Researcher: What is the target, and where does the binder sit?

Modeller: It is a bacterial dihydrofolate reductase, an enzyme that makes the reduced folate cells need, and the sequence may be one domain of it. The binder is a nanobody of 113 residues, numbered sequentially along the chain. In the starting model it covers a mostly greasy surface, with the target's Ile23, Leu26, Phe61, Ile63 and Pro64 among its contacts. Acidic Asp24 and Glu30 lie there too: the binder's Ser32 and Tyr100 hydrogen-bond to Asp24, and its Arg71 forms a salt bridge with Glu30.

Researcher: Here are the two sequences we begin from.
Target: MRKVIVNIAVSLDGYIAHEDGNIDWLSMVEVPGEDYGYATFYDTIDTVVMGRKTYEKLLSFGIPYPHSQKQSYIISKTLSGSKNQSIVFFNGDVKTLVTDLKQLDGKDIFIDGGAQLVQSLLKEKLIDNIVISTIPVLLGGGIRLFNGELPFQKLQLLRTKSFDSGLVQFHYTLV
Starting nanobody: QVQLQESGGGLVQAGGSLRLSCAASGNPYALSFAGWYRQAPGKEREFVAAILLFSPTLYADSVKGRFTISRDNAKNTVYLQMNSLKPEDTAVYYCASLYYGYWGQGTQVTVSS

Folding the sequences together gives this model.
Amino acid sequence: MRKVIVNIAVSLDGYIAHEDGNIDWLSMVEVPGEDYGYATFYDTIDTVVMGRKTYEKLLSFGIPYPHSQKQSYIISKTLSGSKNQSIVFFNGDVKTLVTDLKQLDGKDIFIDGGAQLVQSLLKEKLIDNIVISTIPVLLGGGIRLFNGELPFQKLQLLRTKSFDSGLVQFHYTLV
Amino acid sequence: QVQLQESGGGLVQAGGSLRLSCAASGNPYALSFAGWYRQAPGKEREFVAAILLFSPTLYADSVKGRFTISRDNAKNTVYLQMNSLKPEDTAVYYCASLYYGYWGQGTQVTVSS
């Protein structure tokens, strides 16, 4: 069965971005030649699910859509239908979408944020694995990855790795 | 205040190489998500390359295999190495700080036949 995976960077104090969505602080852990396992992870997935705000932020840069070689679902309350062969706007129940995707043959499913989408899928128990890259910074405010509305949920540590940059990566499965 | 300054443009013959630099001042993270864009006379500004964190670098199809974007965080500088230049690459090249929306003043690249 396909796994639903969150792979996301977070400040030590639990934020994924400044309040305005800015993530420039992630550059402090950039090291030439080091991708923290991203390429290996990316090869394990064939599907990306993200929120509309995340998608619109990417487009605002005026860059090519970075996941054009994968199947993408953009979660939106107002848009629906296919933008092209690889991008679908989904205006339905995200629980139903992810449940249906898990029943299909394929590689794993990448949940590319934002925090609201992650929190929604956690409440529905639809996340199988969480990869957290903890960045050695205190943001002091911003968008929390996990808010106070999530139910109690135990995690099992699968592995961890620390890097000379100060980034510490945790791989968890939900139990 | 953030300022972006491009340099390294000039006149070069087709098949030649140039290396553009974009130095940022005022914010050490201004180029954490950075891009190069270009504008030929009478045309709209077009995307050339972007360097992001935790994602592959991105290139326009017209420059793939010929251009390479890189970043030196210690110098707060982004580079565009341009090889196998063609007359079609003639444009003003702009550096951008993607999340902040800052743009440099541009540097002219002219590729003669």
How should I read the outcomes?

Modeller: Every structure here is a model, and every outcome is a computed change in binding that nobody has measured.

Researcher: The first candidate pairs p.Phe33Ile in CDR1 with p.Tyr99Phe in CDR3. What do the old residues do?

Modeller: Phe33 packs against the target's Ile23, while Tyr99 lies on Ile23, Lys57 and Phe61. The pair comes out level with the start in the prediction, so the start remains the running best. Ile33 still reaches Ile23 and adds Phe61; Phe99 keeps Lys57 and Phe61. Both new side chains are hydrophobic, which probably explains why so little changes.

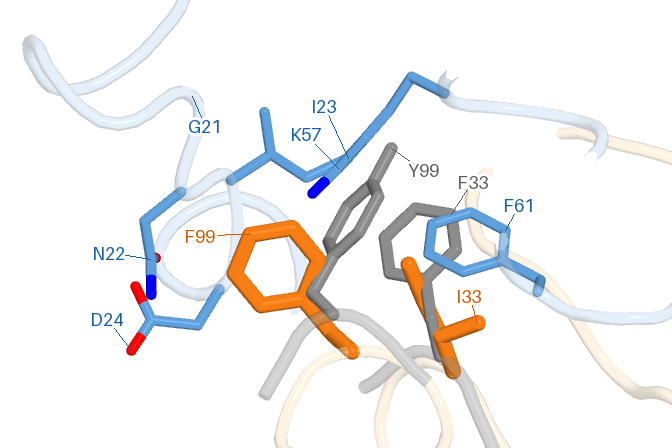
p.Phe33Ile and p.Tyr99Phe, with old side chains in gray, new ones in orange and the target's Ile23, Lys57 and Phe61 among the residues in blue. Each close-up shows one of several predicted models, with close polar atoms joined by dashes; a bond that most other predictions lack is treated as absent in the text.

Researcher: Next, p.Tyr29Phe alone, in CDR1. What does losing the hydroxyl do?

Modeller: Tyr29 rests on the target's Asp24 and Met28. The prediction shows no real difference, and the running best is unchanged. Phe29 makes the same two contacts, so the ring seems to matter more than the hydroxyl.

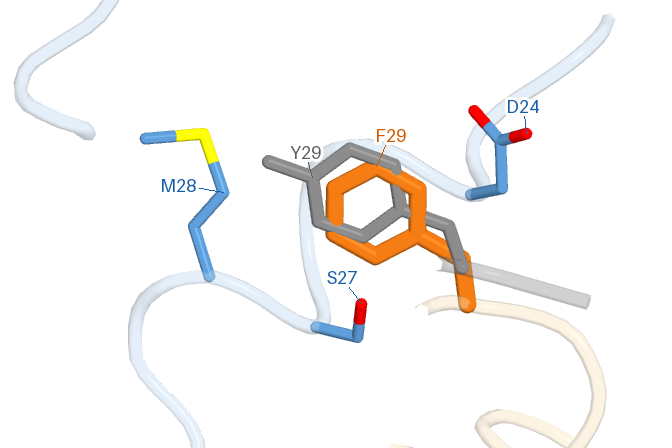
p.Tyr29Phe beside the target's Asp24, Ser27 and Met28.

Researcher: Then p.Ser55Met, in CDR2. What is Ser55 doing?

Modeller: Very little: it only grazes the target's Tyr38. With methionine the candidate comes out far ahead in the prediction and becomes the running best. Met55 reaches Ile63 and Pro66, and the binder's Phe33 shifts from Ile23 to Phe61 and Ile63. A small polar side chain has given way to a long greasy one on a greasy patch, which likely accounts for much of the gain.

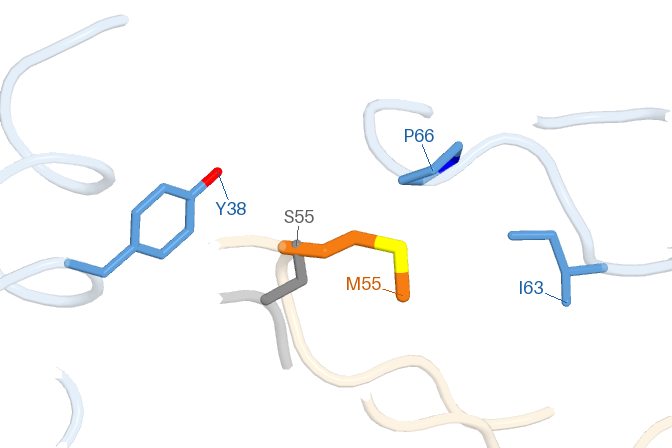
p.Ser55Met beside the target's Tyr38, Ile63 and Pro66.

Researcher: With Met55 kept, p.Tyr29Phe returns, now joined by p.Leu52Gln in CDR2. What is at stake?

Modeller: Tyr29 still packs on the target's Asp24 and Met28, and Leu52 on Ile23. Together the swaps are predicted to bind better, and both are carried forward. Yet Phe29 and Gln52 touch the same target residues as their predecessors, so the contacts don't explain the gain, and this candidate can't say which swap earns it.

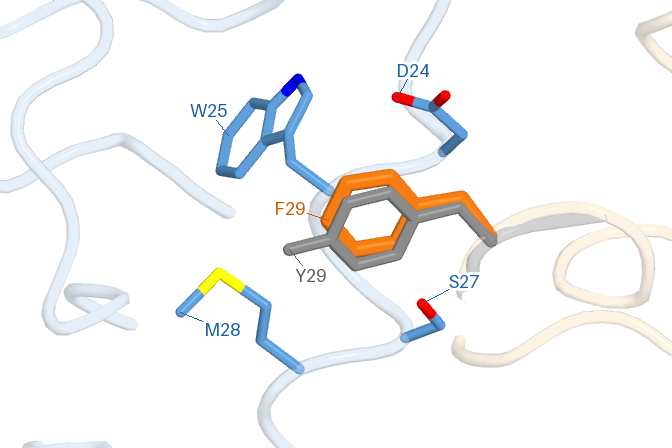
p.Tyr29Phe, one of this candidate's two swaps, beside the target's Asp24, Trp25, Ser27 and Met28.

Researcher: What about p.Leu53Glu, also in CDR2?

Modeller: Leu53 packs on the target's Glu30 and Tyr36. The glutamate version comes out far behind in the prediction, so Leu53 stays. Glu53 sits close to Glu30, and like charges repel, which is the likeliest reason. The binder's Tyr37 also loses its hydrogen bond to the backbone of Gly62.

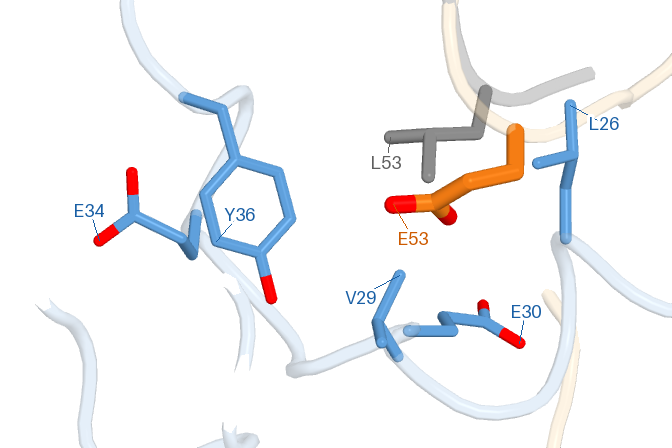
p.Leu53Glu beside the target's Leu26, Glu30 and Tyr36, among others.

Researcher: Now p.Phe29Tyr, which restores the original CDR1 residue while keeping Gln52. Does that help separate the earlier pair?

Modeller: It does. Phe29 lies on the target's Asp24 and Met28, and the reversal makes no appreciable difference in the prediction; the running best keeps Phe29. Tyr29 makes the same contacts. Since the advantage survives without Phe29, it seems to rest mainly on Gln52, though how glutamine helps remains unclear.

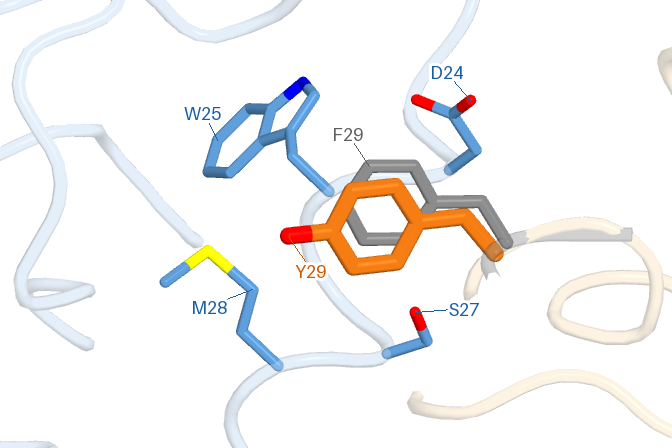
p.Phe29Tyr beside the target's Asp24, Trp25, Ser27 and Met28.

Researcher: And p.Phe29Asp, a much harsher change at the same spot?

Modeller: It trades the ring on Asp24 and Met28 for a negative charge. Even so, the candidate ranks about even with the running best, which stands. Asp29 lies near the target's Asp24, which should be unfavorable, but it also hydrogen-bonds to Ser27. The two effects may roughly cancel.

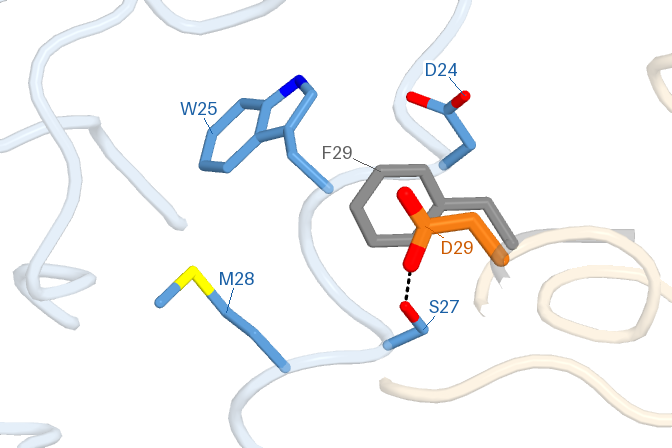
p.Phe29Asp beside the target's Asp24, Ser27 and Met28, among others.

Researcher: In CDR3, p.Tyr99Val removes a whole ring. What was the ring touching?

Modeller: The target's Asn22, Ile23, Asp24 and Phe61. The outcome is again a near tie, and Tyr99 is retained. Val99 merely skims Asn22 and Phe61, being much smaller. The prediction apparently doesn't depend heavily on the ring's contacts.

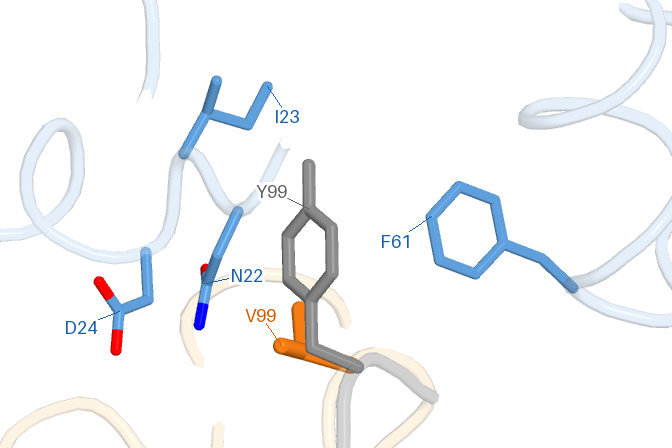
p.Tyr99Val beside the target's Asn22, Ile23, Asp24 and Phe61.

Researcher: Does a subtler swap, p.Leu58Ile in CDR2, register at all?

Modeller: Leu58 packs on the target's Ile63 and Pro66. The swap is predicted to bind about equally well, so nothing is carried forward. Ile58 holds both contacts and adds Pro64, as one might expect from a side chain of the same size and greasiness.

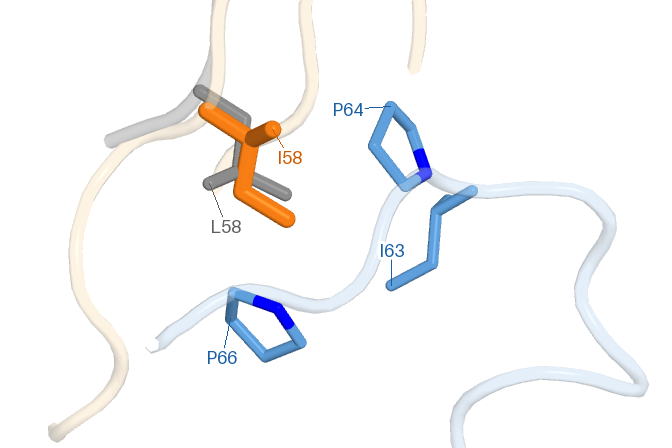
p.Leu58Ile beside the target's Ile63, Pro64 and Pro66.

Researcher: Then p.Ala50Trp, at the edge of CDR2. Is there room for it?

Modeller: Ala50 makes only slight contact with the target's Ile63. With tryptophan the candidate is predicted to bind worse, and Ala50 stays. Trp50 does pack on Phe61 and Ile63, but the binder's Phe33 loses Ile63. The large ring probably displaces its neighbors, so added contact is not automatically a benefit.

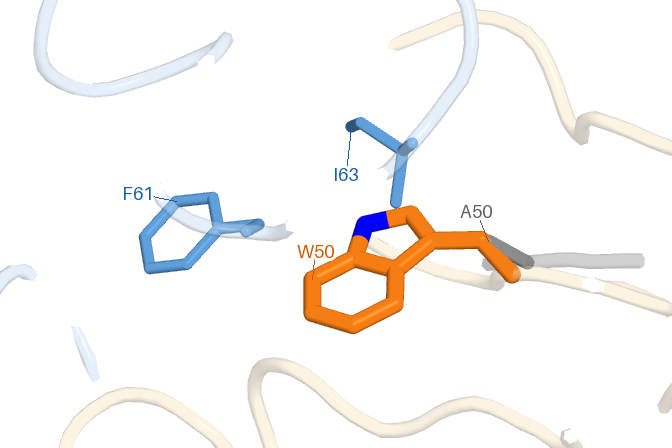
p.Ala50Trp beside the target's Phe61 and Ile63.

Researcher: Two swaps together now: p.Phe54Lys in CDR2 and p.Tyr99Arg in CDR3. What do they replace?

Modeller: Phe54 is buried against the target's Ala9, Leu26, Tyr36 and Tyr38; Tyr99 covers Asn22, Ile23, Asp24 and Phe61. The pair comes out far behind in the prediction, and neither swap is kept. The model no longer places the binder reliably, so there are no new contacts to interpret. Putting a charge in Phe54's greasy surroundings is a plausible cause, but the pair can't be split.

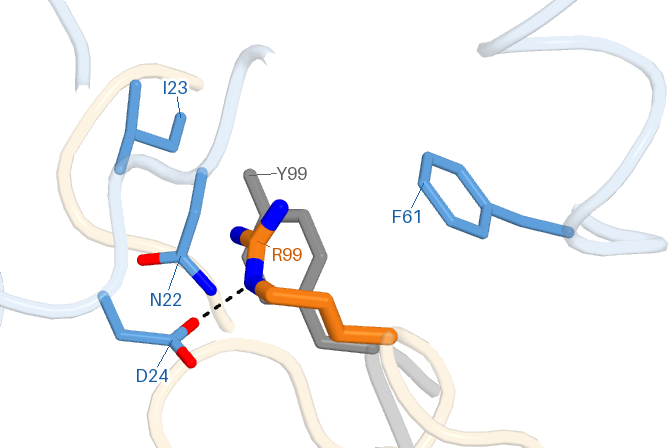
p.Tyr99Arg, one of this candidate's two swaps, beside the target's Asn22, Ile23, Asp24 and Phe61.

Researcher: What happens with p.Phe33Ile on its own, now that Met55 and Gln52 are in place?

Modeller: Phe33 now packs on the target's Phe61 and Ile63. This time isoleucine is predicted to bind worse, so Phe33 remains. Ile33 keeps Phe61 but not Ile63, and the binder's Tyr99 lets go of Ile23. A poorer fit is possible, but the contacts don't settle it. The same swap was neutral in the first candidate, alongside p.Tyr99Phe, so the background appears to matter.

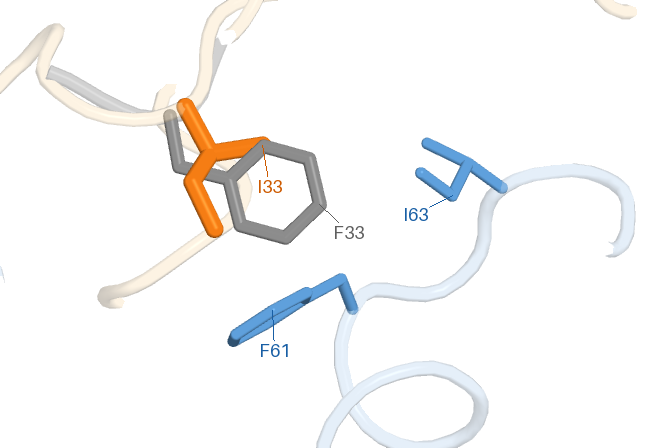
p.Phe33Ile beside the target's Phe61 and Ile63.

Researcher: Another pair: p.Pro56Asp in CDR2 with p.Tyr99Arg in CDR3. What does Pro56 hold?

Modeller: It packs on the target's Tyr38, Tyr42, Pro66 and His67, while Tyr99 has its usual four neighbors. The candidate comes out far behind, and the running best is untouched. Arg99 gains a salt bridge with Asp24, but Asp56 finds no stable partner on the target. The lost packing at 56 may outweigh the new bridge, though neither swap is tested alone.

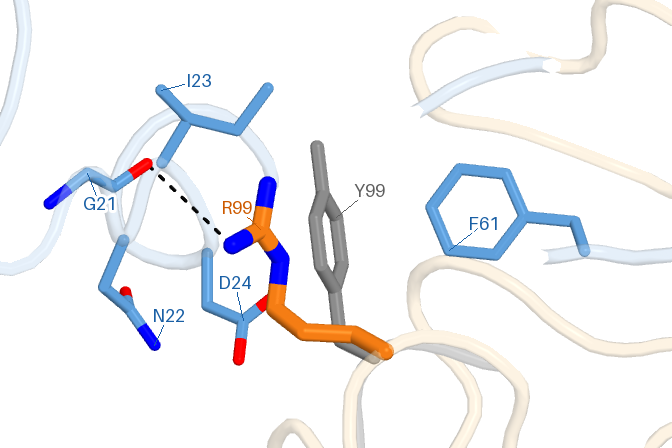
p.Tyr99Arg, one of this candidate's two swaps, beside the target's Asn22, Ile23, Asp24 and Phe61, among others.

Researcher: And p.Phe54Val with p.Leu98Trp, one smaller and one larger?

Modeller: Phe54 fills the space by the target's Ala9, Leu26, Tyr36 and Tyr38; Leu98, in CDR3, lightly meets Phe61 and Ile63. Together they are predicted to bind much worse, and both are dropped. Val54 retains only Tyr38 of those four, plus Asp35. Trp98 packs more fully on Phe61 and Ile63, but Phe33 is pushed off both. Either change in size could be responsible.

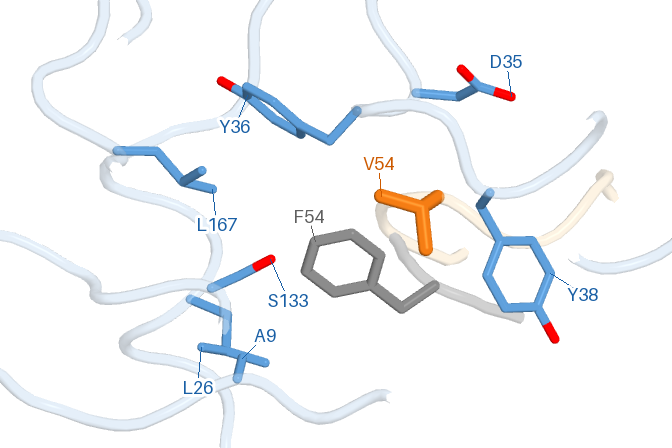
p.Phe54Val, one of this candidate's two swaps, beside the target's Ala9, Leu26, Tyr36 and Tyr38, among others.

Researcher: Back to CDR1 for p.Phe33Leu. How does leucine compare?

Modeller: It replaces the ring on the target's Phe61 and Ile63. The candidate comes out ahead in the prediction, and Leu33 joins the running best. Like Ile33, Leu33 touches only Phe61, so losing Ile63 can't by itself explain isoleucine's poorer result. Ser32 regains its hydrogen bond to the backbone of Asp24, which may help. Why the two differ is otherwise unresolved.

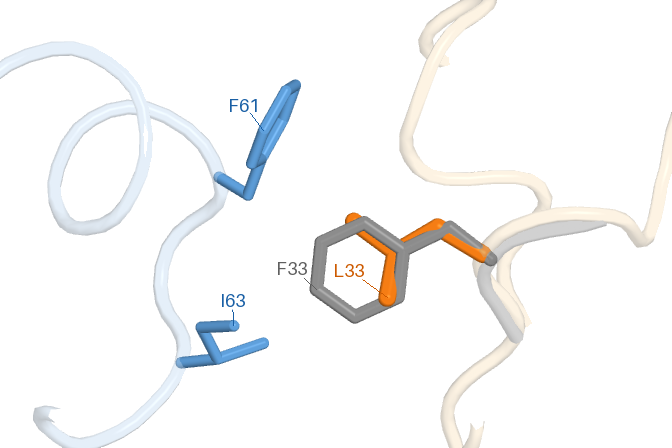
p.Phe33Leu beside the target's Phe61 and Ile63.

Researcher: So which design finishes on top?

Modeller: This last one, carrying p.Tyr29Phe, p.Phe33Leu, p.Leu52Gln and p.Ser55Met. It is predicted to bind far better than the start, and its interface is modelled with confidence.
Final nanobody: QVQLQESGGGLVQAGGSLRLSCAASGNPFALSLAGWYRQAPGKEREFVAAIQLFMPTLYADSVKGRFTISRDNAKNTVYLQMNSLKPEDTAVYYCASLYYGYWGQGTQVTVSS

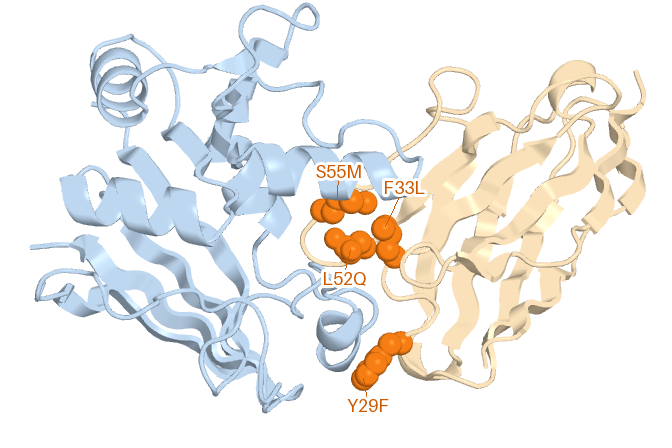
The whole final complex, target in pale blue and binder in pale orange, with the side chains that differ from the start as orange spheres.

Researcher: What does this target want from a binder?

Modeller: The predictions favor a greasy CDR2. Position 55 wants a long hydrophobic side chain such as methionine, near Ile63 and Pro66. Position 53 should stay leucine, or at least avoid a negative charge beside Glu30. Phe54 and Pro56 are best left alone, though their replacements were tried only in pairs. Gln52 looks helpful for reasons the contacts don't show, and position 50 should stay small.

In CDR1, leucine is favored at 33 over phenylalanine, with isoleucine behind both in the later background. Position 29 is tolerant, accepting tyrosine, phenylalanine or even aspartate. In CDR3, Tyr99 can become valine at little predicted cost, while arginine there appears only in poor pairs, so its own effect is unknown. Leucine and isoleucine serve equally at 58. Around that greasy core, the model keeps polar anchors worth preserving: Ser32 and Tyr100 at Asp24, and Arg71 at Glu30.